The starting design was a 90-residue minibinder modelled against a MoaD/ThiS family protein from Pseudomonadota. Every structure described here, and every gain, loss or lack of change, is a computational estimate rather than a measurement.

Target sequence: MKIKIKLFGNCKDIFHAPVLQINFAKGAKVKNIRNKLIEIIEKKYSSNKAYKDLIKKSAFCSEHDEIVNDTYVLNKDKMISIIPPIGGG

Starting binder sequence: SLAERLLEEFLDEFMESVRRELGGFYGGFSPSDLRRYVRLYVKILLRREEEAKGSPLSEEELIRFFSYRFRKIFDYYRRKYREYLRRKRQ

The predicted pose of the binder on its target:
Amino acid sequence: MKIKIKLFGNCKDIFHAPVLQINFAKGAKVKNIRNKLIEIIEKKYSSNKAYKDLIKKSAFCSEHDEIVNDTYVLNKDKMISIIPPIGGG
Amino acid sequence: SLAERLLEEFLDEFMESVRRELGGFYGGFSPSDLRRYVRLYVKILLRREEEAKGSPLSEEELIRFFSYRFRKIFDYYRRKYREYLRRKRQ
């Protein structure tokens, strides 16, 4: 399933984009999105600790602006937003 | 709800302050993207505050909570604006 990840705040600077588009297996959860973003940081950004910490501290919201936790199952979702702390938290 | 109404009122004031006092510098976002980002972030903080308390915040608690959080967020964007201006002068 193809998911658009809307990037806010410092996430836009880390990934150099306003949106990422990533394929996930059916039944994937928000935790899989978080883990994939951390994996990208490990592979492309020398495992930058501050970048990984930002992703770990970030919350996620559905297309309907509902806060979702890591156990949220991506069923009909086309877009999920990552909401990092403003000002480093 | 009361929390939603107050949030939108504080958010309106925040967006106007950014437009007026920070020269319309929205942190590198469109105005609508900044508004959405701040709304969602403050909603996340409110949820955490109410979970820690174990109950919804009262009207007085909401006003104090939003006043504090929007002040902190505005101060952050004021710093970003000053950095933006400094870099443009180079």
């Amino acid at each position: 399933m193809k998911i658009k990840i809307k990037l806010f705040g410092n996430c836009k600077d880390i990934f150099h984009a306003p949106v990422l588009q990533i394929n996930f297996a059916k039944g994937a959860k928000v935790k899989n999105i978080r883990n994939k973003l951390i994996e990208i940081i490990e592979k492309k950004y020398s495992s930058n600790k501050a970048y990984k910490d930002l992703i770990k501290k970030s919350a996620f919201c559905s297309e309907h602006d509902e806060i979702v936790n890591d156990t949220y199952v991506l069923n009909k979702d086309k877009m999920i937003s990552i909401i990092p702390p403003i000002g480093g938290g | 709800s009361l929390a939603e109404r107050l949030l939108e009122e504080f958010l309106d004031e925040f967006m106007e302050s950014v437009r007026r006092e920070l020269g319309g510098f929205y942190g590198g976002f469109s105005p609508s993207d900044l508004r959405r980002y701040v709304r969602l972030y403050v909603k996340i903080l409110l949820r955490r505050e109410e979970e820690a308390k174990g109950s919804p915040l009262s009207e007085e608690e909401l006003i104090r909570f939003f006043s504090y959080r929007f002040r902190k967020i505005f101060d952050y964007y004021r710093r970003k604006y000053r950095e933006y201006l400094r870099r443009k002068r180079q």

The binder sat on the target mainly through helix 2. Along that helix, Y37, L40, Y41 and I44 covered a largely nonpolar surface that included target F8, A59, C61, I67 and I83 to I86, and R47 also reached I67. Binder D33 and R36 formed salt bridges with target K6 and D65, respectively. From helix 3, I73, Y76 and Y77 gathered around target I86, while the binder's loop residue F29 lay against target F8 and K12.

Each design was compared with the reference, meaning the best design up to that point, initially the starting one.

## Design 1: Y37F

Binder Y37, on helix 2, touched target F8, G9, I83, P84 and I86 and hydrogen-bonded to the P84 backbone. With Y37F, the design was predicted to bind worse. Phenylalanine kept the same neighbours but, lacking the hydroxyl, lost the hydrogen bond. Binder Y77 also left target I86, although small contacts appeared elsewhere. The hydroxyl probably helped by satisfying a backbone group within a nonpolar patch.

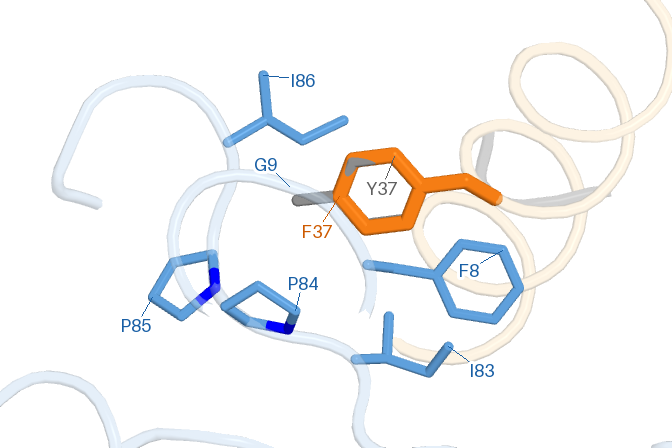
Y37F beside target F8, G9 and I83 to I86, with the old side chain in gray, the new one in orange and target residues in blue. These views use one predicted model apiece and draw its polar contacts as dashes; the text counts only contacts that most of the models share.

## Design 2: R36E

R36E reversed a charge on helix 2, where the arginine had touched target F8, formed a salt bridge with D65 and hydrogen-bonded to S81. The edit was expected to enhance affinity, and this design became the reference.

Glutamate kept only the F8 contact, but its neighbours rearranged. Binder R39 took over the bridge to target D65, binder D33 switched from target K6 to K12, and binder L40 traded contact with target D65 for F8. The gain may have come from this new pairing of charges, helped by having one fewer positive group near the target's lysines.

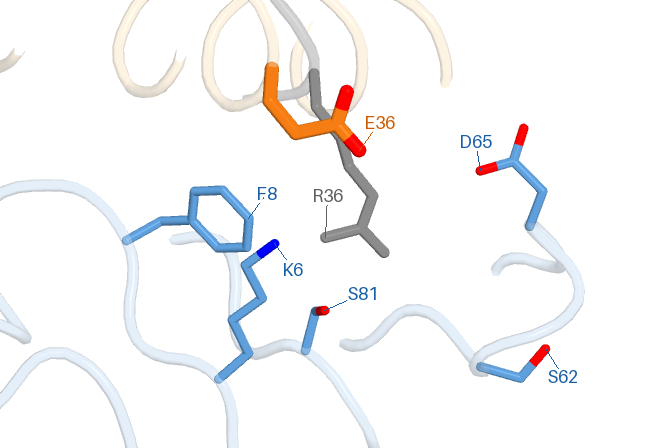
R36E with target K6, F8, S62, D65 and S81.

## Design 3: I44V

Binder I44, on helix 2, rested against target A59, I67 and I83. Shortening it by one carbon with I44V was predicted to strengthen binding, so the reference now carried R36E+I44V. Valine kept A59 and I67 and gave up I83, while binder Y41 reached target I83 and binder K43 reached I67. The smaller side chain plausibly let the neighbouring residues settle closer.

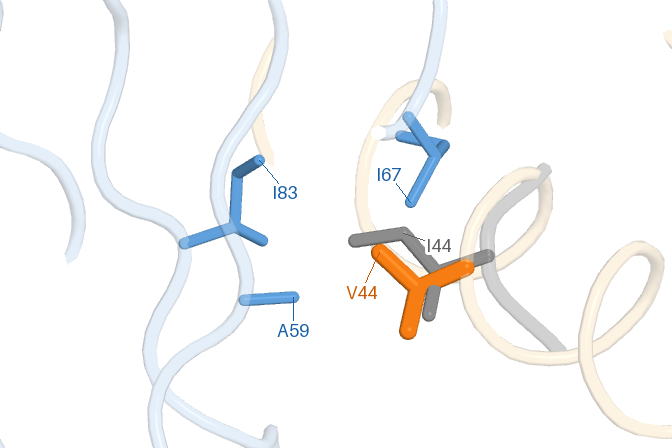
I44V with target A59, I67 and I83.

## Design 4: F29E

In the reference, the binder's loop residue F29 touched only target G9. F29E left predicted binding about the same, and the reference stood. Glutamate hydrogen-bonded to the G9 backbone and formed a salt bridge with target K12. These bonds may merely have offset the lost ring contact and the cost of drawing charged groups away from water.

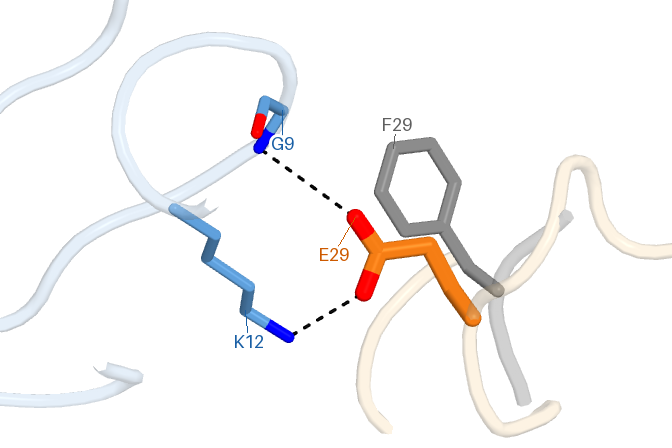
F29E with target G9 and K12.

## Design 5: Y76F

Y76F removed the hydroxyl from a helix 3 tyrosine that lay against target I86 and G87. The predicted effect was neutral, and the edit was not kept. Phenylalanine made the same contacts. Unlike Y37, this tyrosine had no hydrogen bond to the target to lose, so the ring alone appeared sufficient.

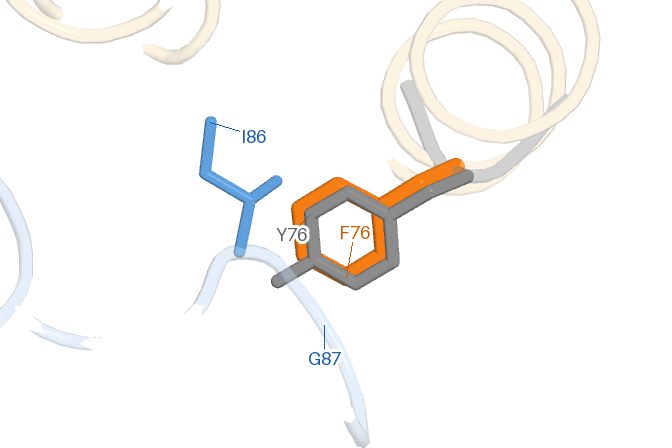
Y76F with target I86 and G87.

## Design 6: Y37R

Y37R put a flexible, charged side chain in place of the ring that spanned target F8, G9, I83, P84 and I86 and bonded to the P84 backbone. This design was predicted to bind far worse. Arginine retained F8, G9 and I86 but lost I83, P84 and the hydrogen bond, and binder Y41 lost target I83 too. An unpaired charge in these nonpolar surroundings probably added to the cost of poorer packing.

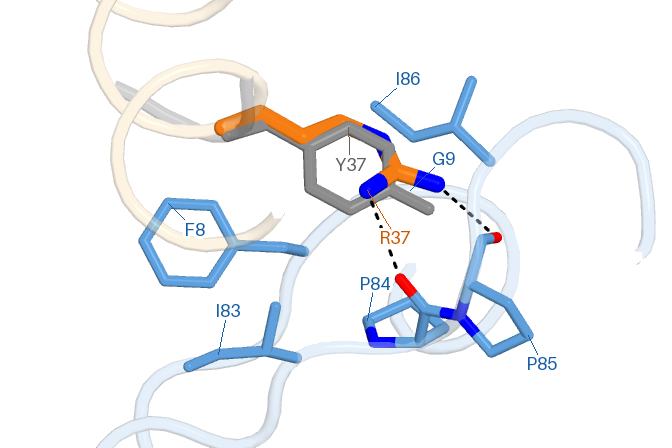
Y37R with target F8, G9 and I83 to I86.

## Design 7: K43S

In the reference, binder K43 on helix 2 formed a salt bridge with target D65, hydrogen-bonded to its backbone and leaned on I67. K43S was expected to reduce affinity. Serine only grazed I67, and binder L40 lost target C61. A new bridge from binder E36 to target K6 did not make up the difference. Lysine's length and charge likely both mattered, serving I67 and D65 at once.

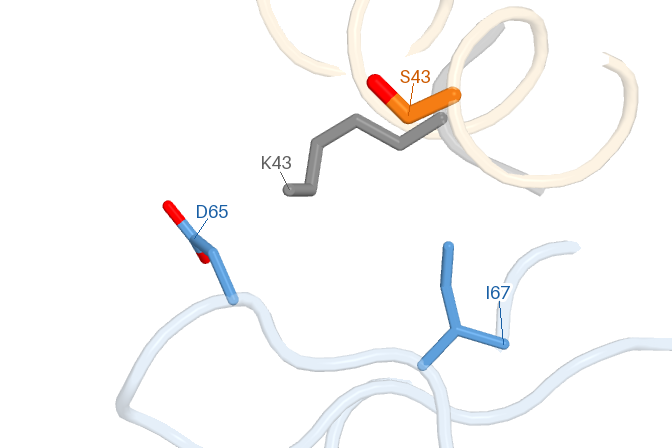
K43S with target D65 and I67.

## Design 8: L40K

Binder L40, in the middle of the helix 2 contact face, touched target F8, C61 and I83. L40K made little difference to predicted affinity and was not carried forward. Lysine kept those contacts and added a salt bridge to target D65. Its carbon chain could apparently stand in for leucine, while the bridge may have added little because binder R39 and K43 already paired with D65.

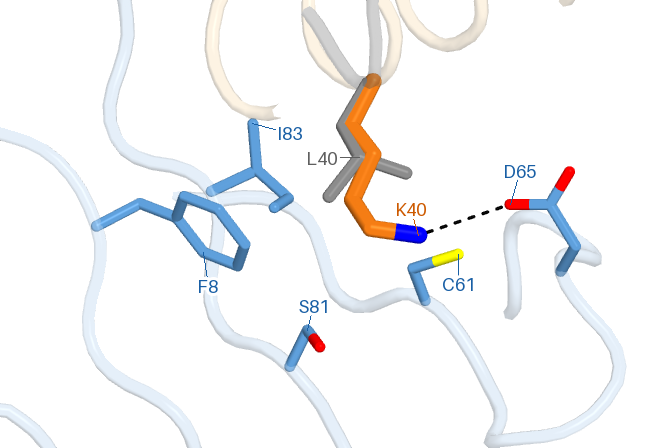
L40K with target F8, C61, D65, S81 and I83.

## Design 9: Y37I

Y37I substituted a shorter, branched side chain for the tyrosine that contacted target F8, G9, I83, P84 and I86 and bonded to the P84 backbone. The predicted effect was strongly negative. The binder could not be placed reliably on the target, so there were no new contacts to interpret. Isoleucine presumably lacked the reach and flat shape for this site, and being nonpolar was not enough.

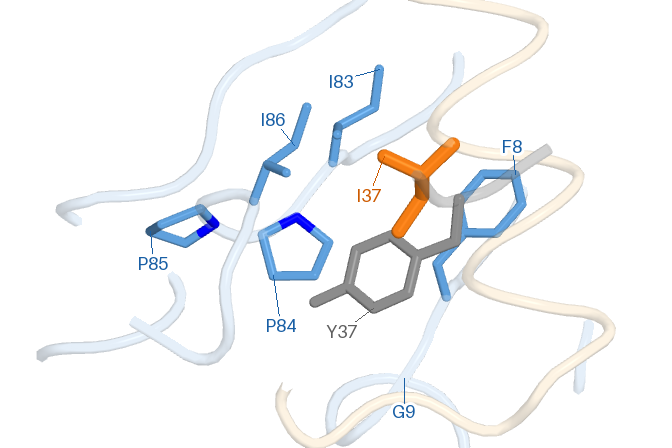
Y37I with target F8, G9 and I83 to I86.

## Design 10: R47Q

Binder R47, farther along helix 2, touched target I67 and made no salt bridge with the target. With R47Q, the design was predicted to bind about as well as the reference, which stayed in place. Glutamine kept the contact and added a hydrogen bond to the I67 backbone. At the edge of the interface, such a bond may be worth little more than the bonds to water it replaces.

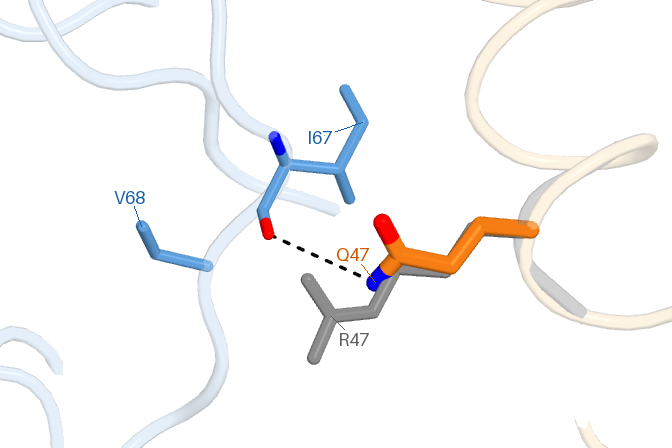
R47Q with target I67 and V68.

## Design 11: V44L

V44L enlarged the binder's valine, which sat against target A59 and I67. It was predicted to weaken binding. Leucine touched the same residues, but binder K43 lost the contact with target I67 that it had gained with I44V. Since valine outperformed both isoleucine and leucine, extra bulk here probably kept the neighbouring side chain from seating well.

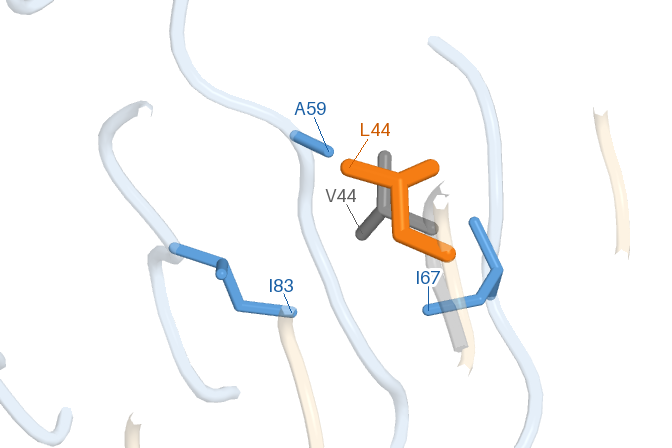
V44L with target A59, I67 and I83.

## Design 12: E36I

Binder E36 touched only target F8, and E36I offered that ring a nonpolar partner. The predicted effect was negative. Isoleucine still met F8, and binder L40 gained contact with target D65. However, binder R39 and K43 both lost their bridges to D65, and K43 also left target I67. Glutamate, preferred over both arginine and isoleucine, may have worked indirectly by positioning the binder's nearby positive side chains.

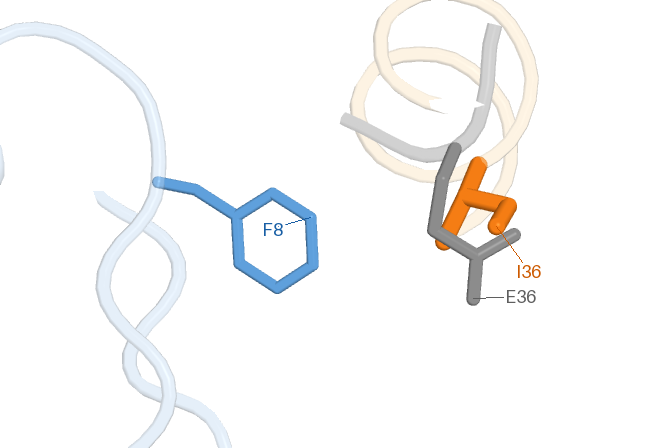
E36I with target F8.

## Design 13: L40Y

L40Y placed a large ring where the binder's leucine had met target F8, C61 and I83. The design was predicted to bind worse. Tyrosine kept those contacts and hydrogen-bonded to target D65, and binder E36 gained a bridge to target K6. Yet binder R39 and K43 lost their bridges to D65, and binder Y41 lost target I83. The ring seemed to crowd out interactions that the slimmer leucine and lysine had left intact.

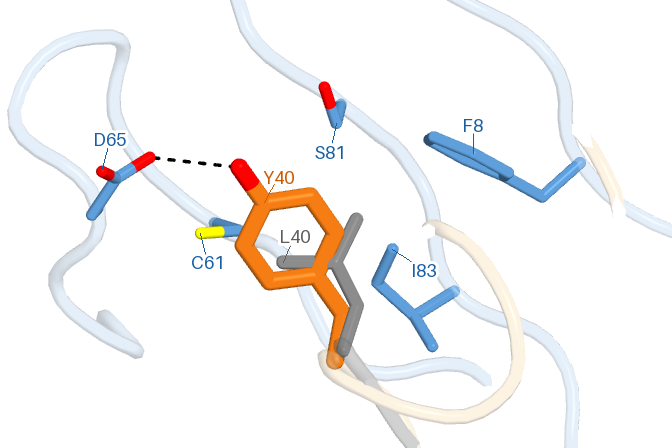
L40Y with target F8, C61, D65, S81 and I83.

## Design 14: R47N

R47N exchanged the binder's long arginine, whose only target contact was I67, for a short amide. No appreciable change in affinity was predicted, and the reference was retained. Asparagine still touched I67, without the backbone bond that glutamine had made. The similar showing of all these residues suggested that neither charge nor length mattered much here.

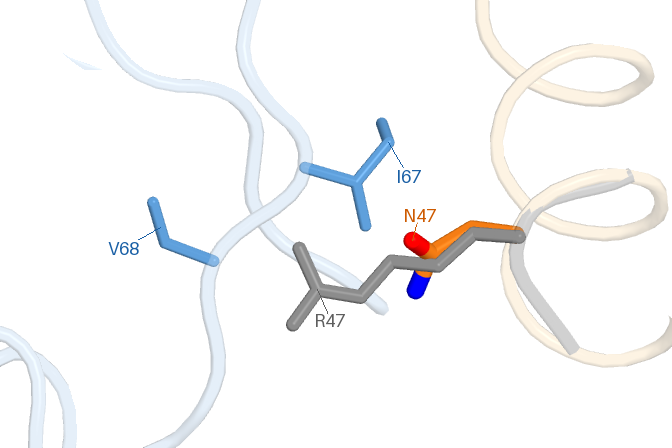
R47N with target I67 and V68.

## Design 15: Y77I

Binder Y77, on helix 3, lay against target I86. The predicted effect of Y77I was roughly neutral, and it was not adopted. Isoleucine made no persistent target contact, and binder I73 also lost I86. Those contacts may have been dispensable because binder Y37, Y41 and Y76 still covered that residue.

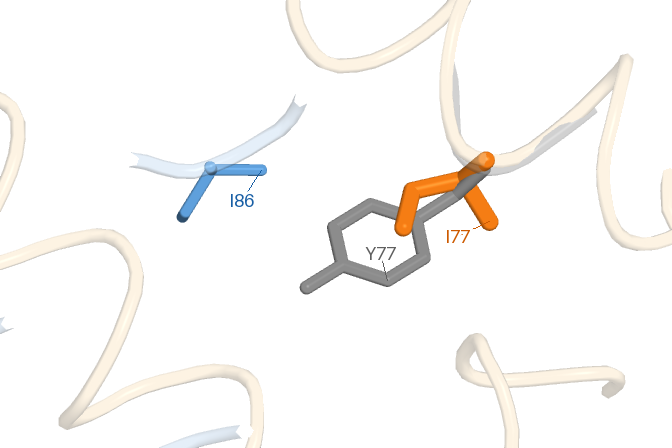
Y77I with target I86.

## Design 16: Y37M

Y37M swapped in a flexible, nonpolar chain for the tyrosine that met target F8, G9, I83, P84 and I86 and bonded to the P84 backbone. It was expected to reduce affinity. Methionine reached only F8 and G9. Binder V44 gained target I83, but binder Y41 lost it and binder I73 lost target I86. Methionine's smaller penalty than arginine or isoleucine might reflect an uncharged, adaptable chain, though the contacts alone did not explain that order.

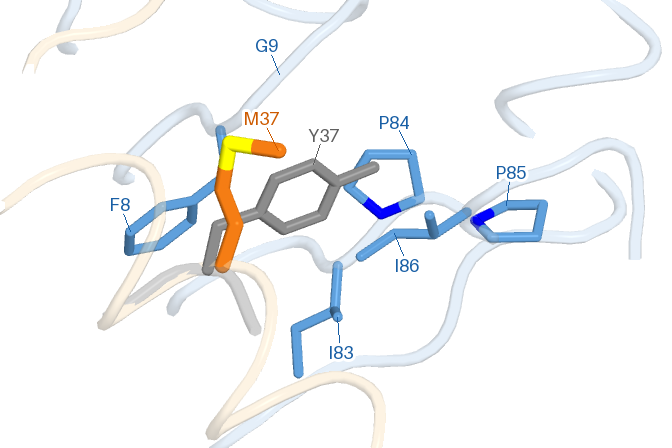
Y37M with target F8, G9 and I83 to I86.

## The overall best design

The best was design 3, carrying R36E+I44V. It had a confidently modelled interface and was predicted to bind far better than the starting design.

Final binder sequence: SLAERLLEEFLDEFMESVRRELGGFYGGFSPSDLREYVRLYVKVLLRREEEAKGSPLSEEELIRFFSYRFRKIFDYYRRKYREYLRRKRQ

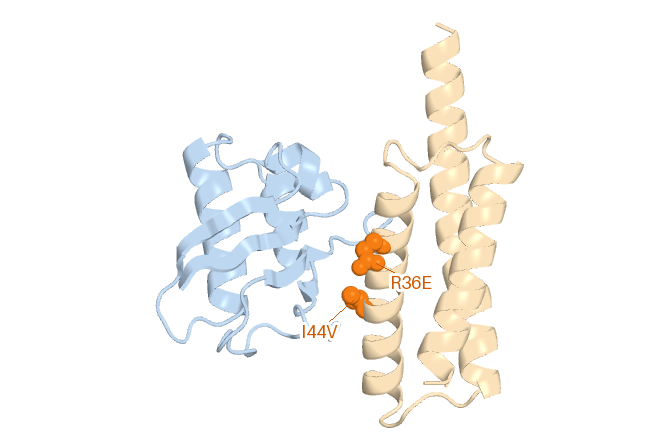
The whole final complex, with the target in pale blue, the binder in pale orange and the side chains changed by R36E+I44V as orange spheres.

## What this target wanted from a binder

The predictions favored an interface carried by helix 2. Binder position 37 needed tyrosine, with a ring to span target F8, G9, I83 and I86 and a hydroxyl to bond to the P84 backbone. Every replacement tried was predicted to weaken binding, arginine and isoleucine most. Position 44 did best with a small valine against target A59 and I67, and position 40 accepted leucine or lysine over target F8, C61 and I83. Binder Y41 also covered this surface but was never varied.

Around that nonpolar centre, the predictions favored positive side chains paired with target D65, supplied by K43 and the untested R39, together with glutamate at position 36. Binder positions 29, 47, 76 and 77 tolerated the substitutions tried without gaining from them.

The changes to avoid were replacing Y37, enlarging V44, putting tyrosine at 40, shortening K43 to serine and exchanging E36 for arginine or isoleucine. An added hydrogen bond or salt bridge did not by itself improve predicted binding, so each edit had to be judged by what happened to its neighbours as well.